# Mutating an antibody Fv against a thioredoxin domain-containing protein

The target is a thioredoxin domain-containing protein from the Burkholderia cepacia complex; the sequence shown may be one domain of it.

Target sequence: MLKVESPAQLSGQVLTASKALLFLTKPGCPESPVVKDRLERIAGRNSSLVIAMADMSRVPGLATVLKVSQSPTVVLFRRGQRISELTGRMTGMQIQALVDSVHW

Starting antibody Fv, heavy and light chains, each numbered sequentially: VH: EVQLVESGGDLVKPGGSLKLSCAASRFYFILSKMSWVRQTPDKRLEWVATILYNGSKKYYPDSVKGRFTISRDNAKNTLYLQMSSLRSEDTAMYYCARNLFSNIDYWGQGTSVTVSS VL: DVVMTQTPLSLPVSLGDQASISCRSSQSLTLSNGNSFLHWYLQKPGQSPKVLMYKASNRASGVSDRFSGSGSGTDFTLKISRVEAEDLGVYFCSQTLDIRITFGAGTKLELK

The two are predicted to dock like this:
């Protein structure tokens, strides 16, 4: 899982991918460890899927530019296009359905 | 607020070349795909080019492919359109456009290009 | 390319009227998750286009709640509940389903 620590990393390593999940979290979010584990399992089944994590408190302005205020949030991008997202409690099935919503 | 300011539009003869610039400010330029869209004299809008974040990929419709080149300088927050082999049908107002994630959400004021003998 | 067809091309109204503009695409703009990559722009006289609605039904920042968007698949509608003078201009629909962007021909909203 890529760790995004700057806007340059987000653009160069995540938003250029054909399919990517960006996991947005904040310190102390109780759901984040579970979501992280689910994302790693999904990535293990999807070799073309880039998965990345960003702590919104450590990347200034990121929450504002993405218009995301809640943790956890998982955003699906296709070639930098924001396709869909999940916020709050989410199951592995919901995350997989998000990935499957764009097959090409 | 997001600002996009185009420049470089001019009157040129067919076969000529012209380079447009767009100065961008007040947003993370590197997090935006950038596009050029033109409005022809009949008021129709036509997408002309898109460039991805670090300039690695560029996309064009067939009408301009091979004649136009989009580029960006992320250190200067500047977008460019190099136009060559200009034709009368390239006459239009050229808009710089921010393509943030899902759609074009900001347009500049435009710069006018006229191709006439 | 995805063809976008707007109707009507000209829409004469009186202030206070309701107005409805249709946009039809040559292929579905709606993904299996229900998101539609159809957007609306308003170009007021002498100005550049500005985003009005994105993803079919979401109002852009600062846009009056008199505007609403609906539809899915290939058929989309923009509605104005009470036309005001500031609403006059040309409305364009646009799609961004893939990297290639296409626009409708525009609908001119003008006074009778």
């Amino acid at each position: 899982m890529l760790k995004v620590e700057s806007p340059a990393q987000l653009s160069g390593q995540v938003l250029t991918a054909s399919k990517a999940l960006l996991f947005l979290t904040k310190p102390g979010c109780p759901e984040s460890p579970v979501v992280k584990d689910r994302l790693e399992r999904i990535a293990g089944r999807n070799s073309s899927l880039v998965i990345a994590m960003a702590d919104m408190s450590r990347v200034p302005g990121l929450a504002t530019v993405l218009k995301v205020s809640q943790s956890p949030t998982v955003v699906l991008f296709r070639r930098g296009q924001r396709i869909s997202e999940l916020t709050g409690r989410m199951t592995g099935m919901q995350i997989q359905a998000l990935v499957d919503s764009v097959h090409w | 607020e997001v600002q996009l300011v185009e420049s470089g539009g001019d009157l040129v003869k067919p076969g000529g070349s012209l380079k447009l610039s767009c100065a961008a400010s007040r947003f993370y330029f590197i997090l935006s795909k950038m596009s050029w869209v033109r409005q022809t004299p009949d008021k129709r809008l036509e997408w002309v080019a898109t460039i991805l974040y670090n300039g690695s990929k560029k996309y064009y419709p067939d009408s301009v492919k091979g004649r136009f080149t989009i580029s960006r300088d992320n250190a200067k927050n500047t977008l460019y359109l190099q136009m060559s082999s200009l034709r009368s049908e390239d006459t239009a107002m050229y808009y710089c456009a921010r393509n943030l994630f899902s759609n074009i959400d900001y347009w500049g004021q435009g710069t006018s290009v006229t191709v006439s003998s | 390319d995805v063809v976008m067809t707007q109707t009507p091309l000209s829409l004469p109204v009186s202030l206070g009227d309701q107005a409805s503009i249709s946009c039809r695409s040559s292929q579905s703009l709606t993904l299996s998750n229900g998101n539609s990559f159809l957007h609306w722009y308003l170009q007021k006289p002498g100005q550049s286009p500005k985003v009005l609605m994105y993803k079919a039904s979401n109002r852009a920042s600062g846009v009056s709640d008199r505007f609403s968007g609906s539809g899915s698949g290939t058929d989309f509608t923009l509605k104005i509940s009470r036309v005001e003078a500031e609403d006059l201009g040309v409305y364009f629909c646009s799609q961004t389903l893939d990297i290639r962007i296409t626009f409708g021909a525009g609908t001119k909203l003008e006074l009778k």

Every structure, contact and binding effect described here is computed, and none has been measured.

## Heavy Ser102 to Thr, with light Thr30 to Val

This variant pairs heavy Ser102 to Thr, in CDR-H3, with light Thr30 to Val, in CDR-L1. The predicted effect is neutral, so the starting design remains the current lead. Heavy Ser102 hydrogen-bonds to the backbone of target Arg82. Thr102 gives up that bond and rests against Arg82 instead. Light residue 30 has no lasting target contact before or after the mutation. One uncharged side chain replaces another beside a positively charged arginine, which probably leaves the balance much as it was.

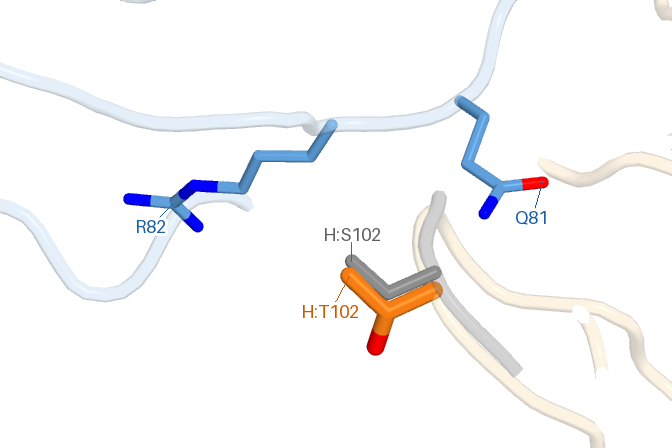
Close-up of heavy Ser102 to Thr, with the old side chain in gray, the new one in orange, and target residues Gln81 and Arg82 in blue. The close-ups each come from a single predicted structure, whose polar contacts are dashed; a bond that most other predictions lack is treated as absent in the text.

## Heavy Ser102 to Asp

The same CDR-H3 position now receives an acidic residue, heavy Ser102 to Asp. The calculation favors this variant strongly, and it becomes the current lead. Where Ser102 offers a hydrogen bond to the backbone of target Arg82, Asp102 lies against the arginine and forms a salt bridge with it. The likely reason is charge: a negative side chain meets a positive one. The gain comes despite some modelled losses, since heavy Leu31 leaves target Ser11 and heavy Tyr53 drops its hydrogen bond to the backbone of Gly80. Light Lys55 also now sits near Arg82, a pairing of like charges.

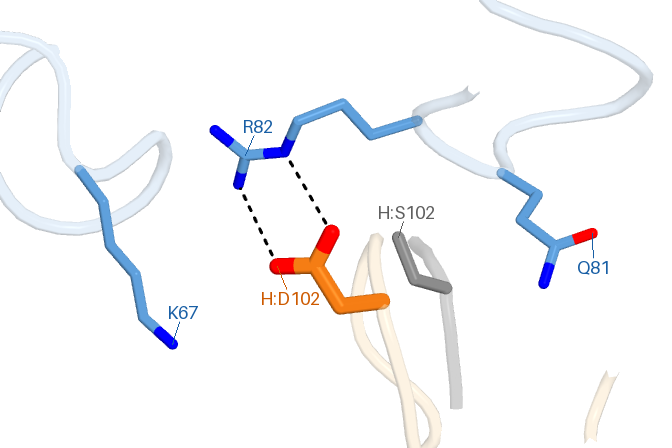
Close-up of heavy Ser102 to Asp, with target residues Lys67, Gln81 and Arg82.

## Heavy Tyr28 to Ile, with heavy Asp102 to Glu

Here heavy Tyr28 to Ile, in CDR-H1, is combined with heavy Asp102 to Glu. Predicted affinity hardly moves, and the Asp102 design stays in the lead. Tyr28 touches target Pro7 and Pro60 and hydrogen-bonds to the backbone of Pro60; Ile28 keeps only the contact with Pro7. Glu102 preserves both the contact and the salt bridge with Arg82, as expected of a side chain with the same charge. Because the mutations arrive together, a small cost from one could be hidden by a small benefit from the other.

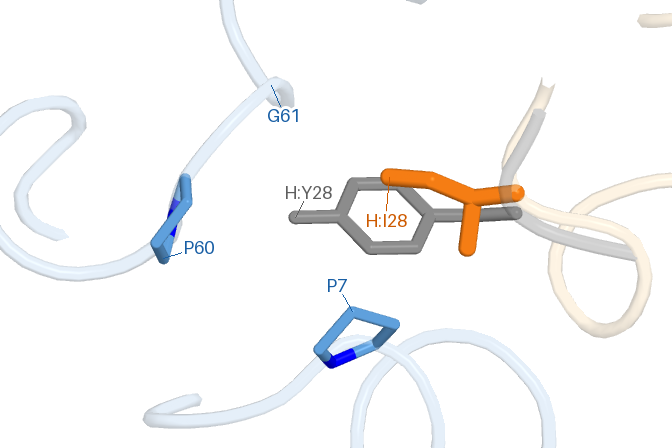
Close-up of heavy Tyr28 to Ile, with target residues Pro7, Pro60 and Gly61.

## Heavy Tyr53 to Ser

In CDR-H2, heavy Tyr53 becomes Ser. The mutation is predicted to improve binding, and the variant is the new lead. Tyr53 is a large aromatic residue lying across target Ser11, Leu15, Thr16 and Gly80. Ser53 replaces all of that with a single hydrogen bond to Ser11. Its neighbors then make new contacts: heavy Leu31 reaches Leu15, heavy Leu52 reaches Thr16, and heavy Lys33 hydrogen-bonds to the backbone of Gly80. In exchange, heavy Phe101 loses its contact with Arg82, and light Thr96 loses a backbone hydrogen bond to Gln81. A plausible inference is that the smaller side chain makes room for these neighbors.

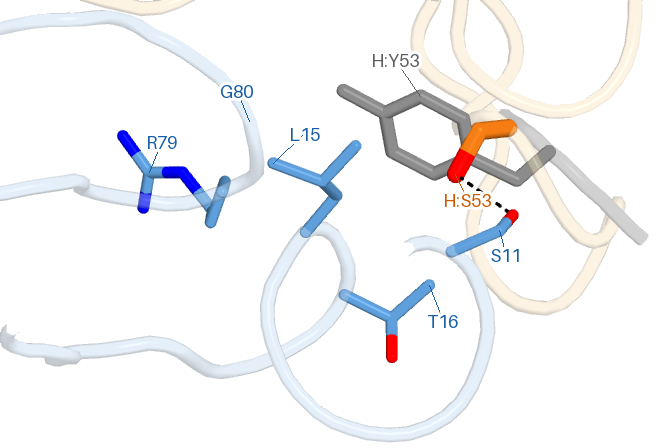
Close-up of heavy Tyr53 to Ser, with target residues Ser11, Leu15, Thr16, Arg79 and Gly80.

## Heavy Lys33 to Asn, with light Thr30 to Val

This variant joins heavy Lys33 to Asn, in CDR-H1, with light Thr30 to Val. The calculation sees no real difference, and the Ser53 design is kept. Lys33 lies against target Gly80, hydrogen-bonds to that residue's backbone, and also bonds to Gln81. Asn33 is shorter but still polar, and hydrogen-bonds to the backbone of Arg79 instead. Light residue 30 again makes no steady contact in either form. One polar group standing in for another may explain the even result, although nearby contacts with Gln81 and Arg82 also rearrange.

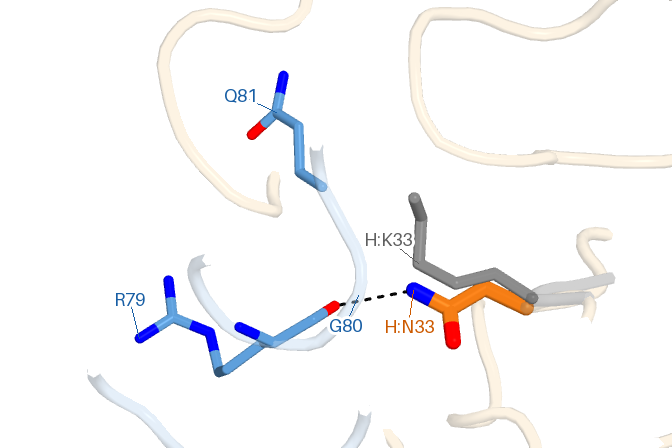
Close-up of heavy Lys33 to Asn, with target residues Arg79, Gly80 and Gln81.

## Light Phe37 to His

Attention moves to CDR-L1, where light Phe37 becomes His. The mutation is disfavored by the calculation, and the lead does not change. Phe37 rests on target Ile83, one nonpolar side chain against another. His37 comes near Gln81, Arg82 and Ile83 but settles firmly on none of them. The more polar ring probably makes a poorer partner for isoleucine. Heavy Lys33 also loses its hydrogen bond to the backbone of Gly80.

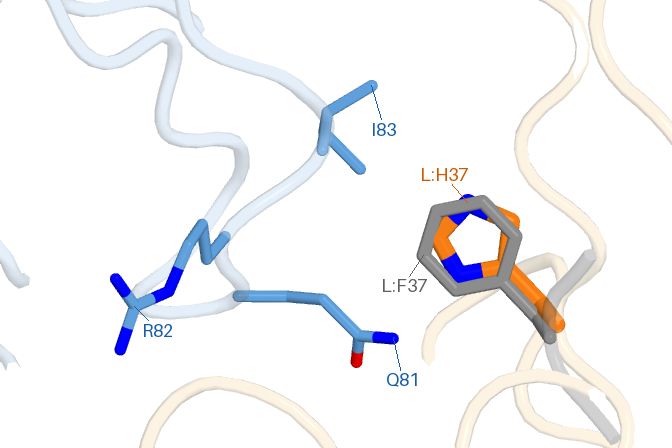
Close-up of light Phe37 to His, with target residues Gln81, Arg82 and Ile83.

## Heavy Phe101 to Val

In CDR-H3, heavy Phe101 is exchanged for Val. Predicted affinity is essentially unchanged, so the lead stands. Phe101 fills a greasy part of the target formed by Leu15, Val65, Leu66 and Phe77, while its backbone pairs with that of Arg82. Val101 retains the backbone pairing and the contacts with Leu66 and Phe77, gives up Leu15 and Val65, and touches Arg82. Heavy Leu31 takes up contact with Val65. The smaller side chain is still nonpolar, which may be enough here, even though heavy Tyr28 loses its contacts with Pro7 and Pro60.

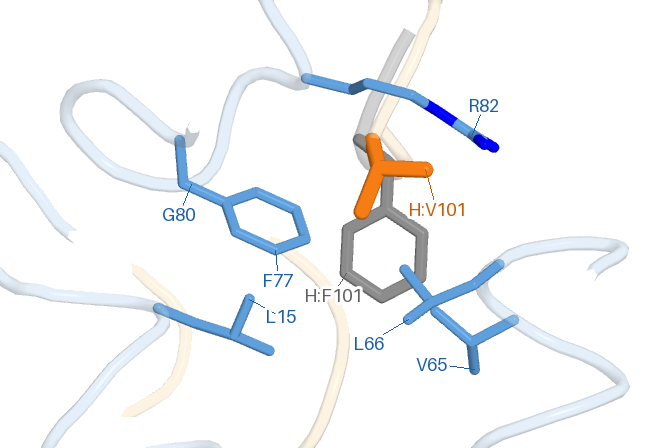
Close-up of heavy Phe101 to Val, with target residues Leu15, Val65, Leu66, Phe77, Gly80 and Arg82.

## Light Leu97 to Lys

Light Leu97, in CDR-L3, becomes Lys. The predicted effect is close to nil, and the current lead is retained. Leu97 only grazes target Arg78, so little is given up when it goes. Lys97 lies against Trp104 near the target's C-terminus, and light Leu31 and Phe37 also gain contact with that tryptophan. On the other side of the ledger, heavy Asp102 loses a backbone hydrogen bond to Gln81. The additional contacts do not translate into a predicted gain, and the model does not show why.

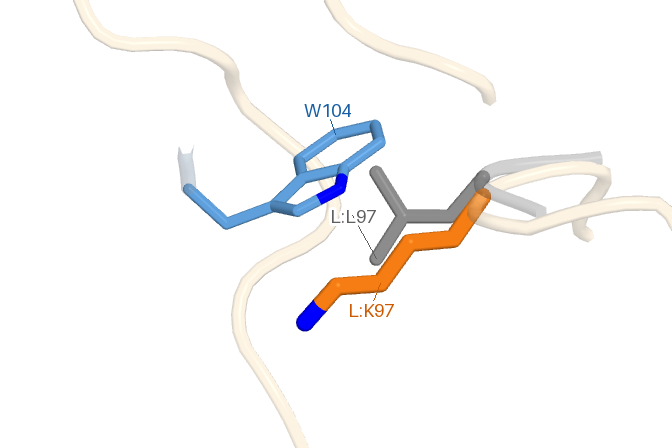
Close-up of light Leu97 to Lys, with target residue Trp104.

## Light Phe37 to Asp

Light Phe37 is mutated again, this time to Asp. The variant is predicted to impair binding, and the lead is unchanged. The contact between Phe37 and target Ile83 disappears, leaving Asp37 with only a glancing approach to Gln81. Two neighboring anchors go too: light Asn33 loses its hydrogen bond to Ser84, and light Asn35 loses its bond to the backbone of Ile83. A charged side chain is a poor match for isoleucine, which fits the earlier result with His: both replacements are more polar than Phe, and both lose the Ile83 contact.

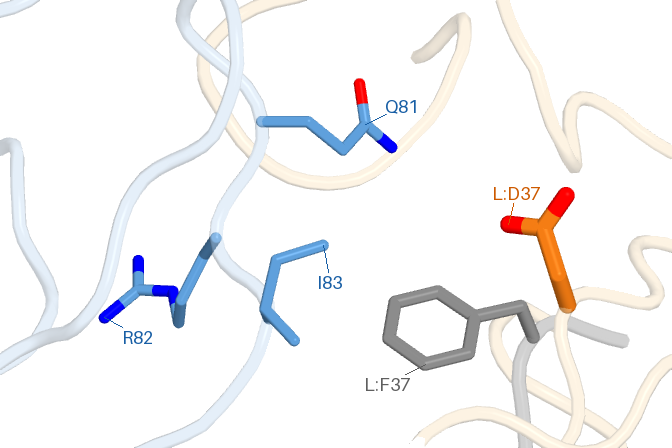
Close-up of light Phe37 to Asp, with target residues Gln81, Arg82 and Ile83.

## Heavy Tyr28 to Thr

Back in CDR-H1, heavy Tyr28 becomes Thr. The calculation rates the variant level with the current lead, which is kept. Tyr28 touches target Pro7 and hydrogen-bonds to the backbone of Pro60; the much smaller Thr28 merely brushes Pro7. Losing so much contact at so little predicted cost suggests that the tyrosine contributes modestly. Other hydrogen bonds shift at the same time, with light Thr96 gaining one to Gln81 through its backbone while heavy Lys33 loses its bond to Gly80.

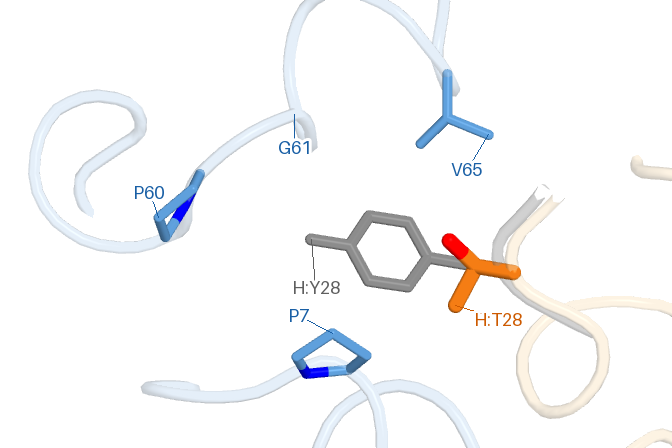
Close-up of heavy Tyr28 to Thr, with target residues Pro7, Pro60, Gly61 and Val65.

## Heavy Leu100 to Arg

Heavy Leu100, beside Phe101 in CDR-H3, is changed to Arg. No meaningful change in affinity is predicted, and the lead carries on. Leu100 has only marginal contact with target Val65, and Arg100 does little more, skirting Val65 and Gly80. A residue this lightly engaged can probably change character without much consequence. Around it, heavy Phe101 gains contact with Arg82 while heavy Asp102 loses its own contact there.

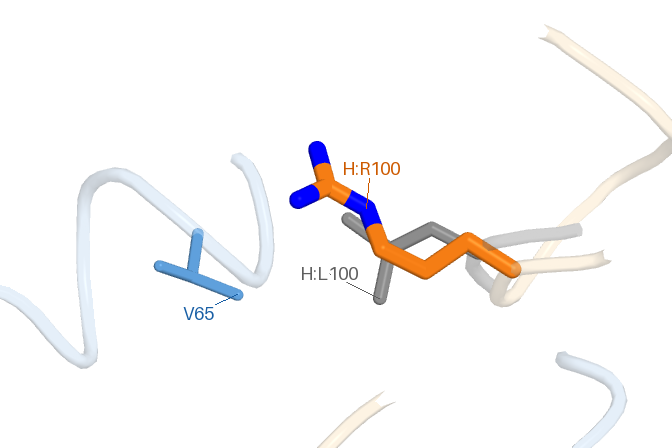
Close-up of heavy Leu100 to Arg, with target residue Val65.

## Light Leu97 to Gln

Light Leu97 is tried as Gln. The outcome is again a predicted tie, and the current lead remains. The faint contact with target Arg78 vanishes, and Gln97 has no lasting contact of its own. One backbone hydrogen bond to Gln81 is gained by light Thr96 and another is lost by heavy Asp102. Together with the Lys variant, this suggests that the side chain at light 97 matters little.

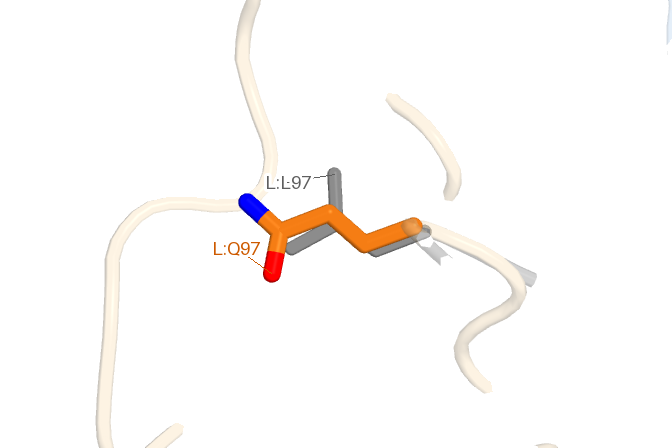
Close-up of light Leu97 to Gln, with no target residue close enough to be drawn.

## Heavy Ile30 to Asp, with heavy Lys33 to His

Two CDR-H1 mutations come together here, heavy Ile30 to Asp and heavy Lys33 to His. The pair is strongly disfavored by the calculation, and the lead is untouched. Ile30 sits on target Pro7 and Ala8, and its backbone hydrogen-bonds to Ser11. Asp30 keeps only Pro7. His33 still bonds to the backbone of Gly80 and adds a contact with Leu15, but loses the bond to Gln81. A charged group among nonpolar neighbors is a likely contributor, yet no variant separates the two mutations, so the blame cannot be assigned.

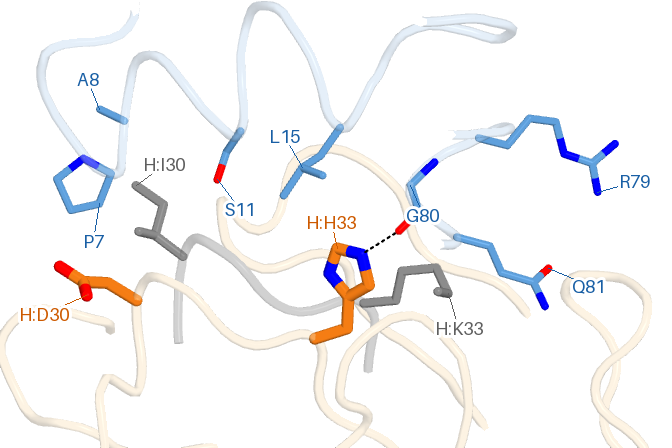
Close-up of heavy Ile30 to Asp and heavy Lys33 to His, with target residues Pro7, Ala8, Ser11, Leu15, Arg79, Gly80 and Gln81.

## Heavy Phe101 to Met, with light Phe37 to Ala

This variant changes an aromatic residue on each chain: heavy Phe101 to Met and light Phe37 to Ala. Predicted affinity falls sharply, and the current lead is kept. The model does not place this variant on the target reliably, so its new contacts cannot be read. What is at stake is clear from the lead, where Phe101 covers Leu15, Val65, Leu66 and Phe77, and light Phe37 covers Ile83. Shrinking two nonpolar contacts at once may be too much, but the pair alone does not reveal each share.

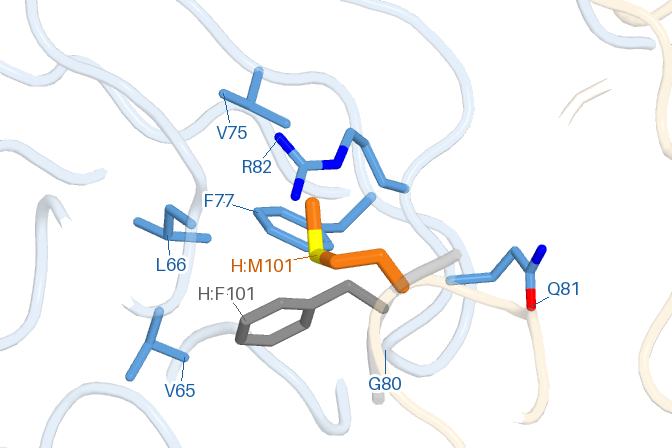
Close-up of heavy Phe101 to Met, with the variant laid onto the earlier design's pose and target residues Val65, Leu66, Val75, Phe77, Gly80, Gln81 and Arg82.

## Heavy Phe101 to Met

Now heavy Phe101 to Met stands alone. The predicted effect is negative, though smaller than for the pair, and the lead holds. Met101 keeps its backbone pairing with target Arg82 and touches Leu66, Phe77 and Arg82, but no longer Leu15 or Val65. Val101 has nearly the same set of contacts and yet costs nothing in the calculation. The contacts therefore do not explain why Met fares worse.

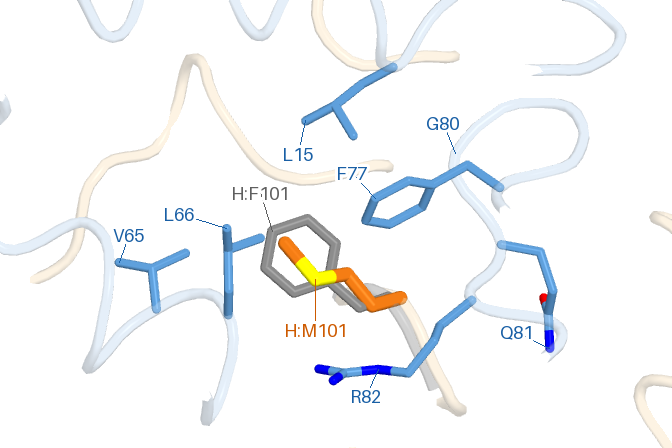
Close-up of heavy Phe101 to Met, with target residues Leu15, Val65, Leu66, Phe77, Gly80, Gln81 and Arg82.

## Heavy Tyr28 to Met, with heavy Asn54 to Thr

This variant combines heavy Tyr28 to Met, in CDR-H1, with heavy Asn54 to Thr, in CDR-H2. The calculation favors it, and it replaces the current lead. Met28 gives up the hydrogen bond to the backbone of target Pro60 but touches both Pro7 and Gly61. Thr54 keeps Asn54's contact with Thr16 and adds Ser11. Heavy Leu31 also gains Val65. Slightly broader contact at both sites may account for the gain, but the credit belongs to the pair, since neither mutation is tried alone.

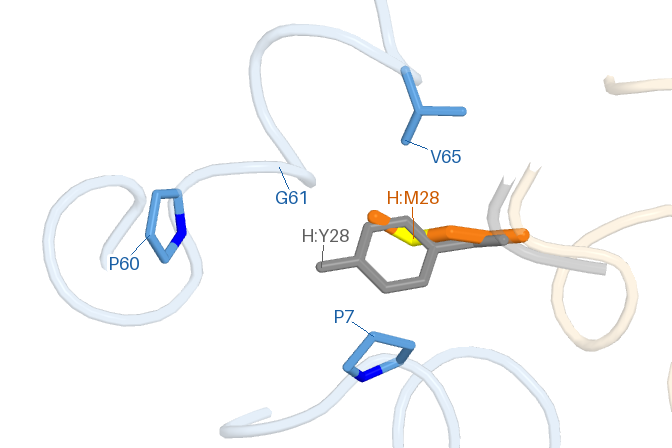
Close-up of heavy Tyr28 to Met, with target residues Pro7, Pro60, Gly61 and Val65.

## Heavy Leu52 to Gly

In CDR-H2, heavy Leu52 becomes Gly. The mutation is predicted to impair binding, so the Met28 and Thr54 design stays ahead. Leu52 lies against target Arg79, and Gly52, with no side chain to offer, makes no steady contact. That lost surface is the simplest explanation. Heavy Lys33 also loses its hydrogen bond to the backbone of Gly80, but several neutral variants lose it too, so it is unlikely to be the whole story.

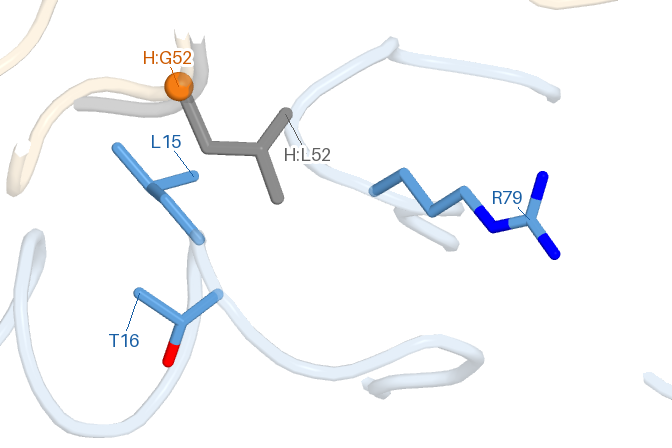
Close-up of heavy Leu52 to Gly, with target residues Leu15, Thr16 and Arg79.

## Light Lys55 to Arg

Light Lys55, in CDR-L2, is changed to Arg. Predicted binding stays where it was, and the lead is not replaced. Both side chains are positively charged and both sit near target Arg82, so the unfavorable pairing of like charges persists. Swapping one positive residue for another probably changes too little to register.

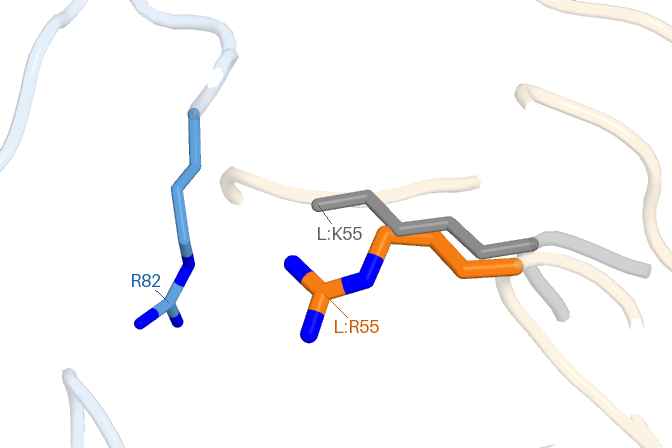
Close-up of light Lys55 to Arg, with target residue Arg82.

## The best design

The best design overall carries four heavy-chain mutations, Tyr28 to Met, Tyr53 to Ser, Asn54 to Thr and Ser102 to Asp, and is predicted to bind far better than the start.

Final antibody Fv, heavy and light chains: VH: EVQLVESGGDLVKPGGSLKLSCAASRFMFILSKMSWVRQTPDKRLEWVATILSTGSKKYYPDSVKGRFTISRDNAKNTLYLQMSSLRSEDTAMYYCARNLFDNIDYWGQGTSVTVSS VL: DVVMTQTPLSLPVSLGDQASISCRSSQSLTLSNGNSFLHWYLQKPGQSPKVLMYKASNRASGVSDRFSGSGSGTDFTLKISRVEAEDLGVYFCSQTLDIRITFGAGTKLELK

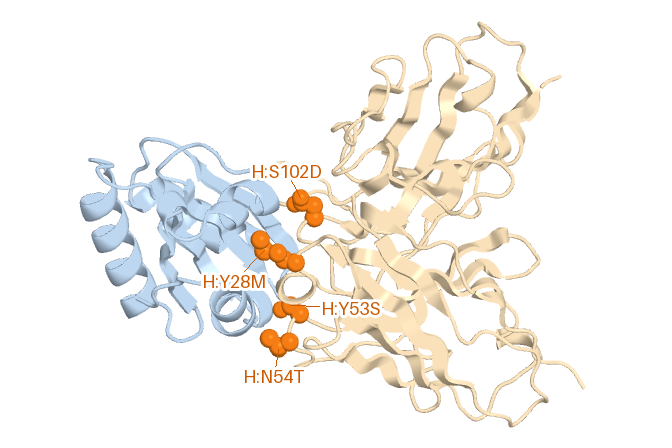
The whole final complex, with the target in pale blue, the binder in pale orange, and the side chains that differ from the start as orange spheres.

## What this target wants from a binder

The predictions favor an acidic residue at heavy 102, facing target Arg82. Asp gives the largest single gain, and Glu appears to serve as well, though it is tried only alongside a change at heavy 28. Neutral Thr, itself tested in a pair, brings no gain over Ser.

Nonpolar side chains suit the patch around target Pro7, Leu15, Val65, Leu66 and Phe77. At heavy 101, Phe and Val are predicted to be equivalent while Met is worse, so greasiness alone is not a sufficient guide. Heavy 28 is tolerant, and Met looks promising there, but only in company with Thr54. Heavy 30 is best left as Ile, with the caution that Asp30 is tested only together with His33.

On the light chain, position 37 wants Phe against target Ile83; His and Asp are both disfavored. In CDR-H2, the calculation prefers a small Ser at heavy 53 to a bulky Tyr, yet wants Leu rather than Gly at heavy 52, against Arg79. Size has to be judged position by position.

Heavy 100 and light 97 accept varied side chains at no predicted cost, and so offer little leverage. Light 55 places a positive charge near Arg82, and exchanging Lys for Arg does nothing to relieve it; a neutral or acidic residue there is untested. Above all, the predictions advise against putting polar or charged groups where light Phe37 meets Ile83, and against trimming side chains that already hold a nonpolar contact unless a variant shows the loss is tolerated.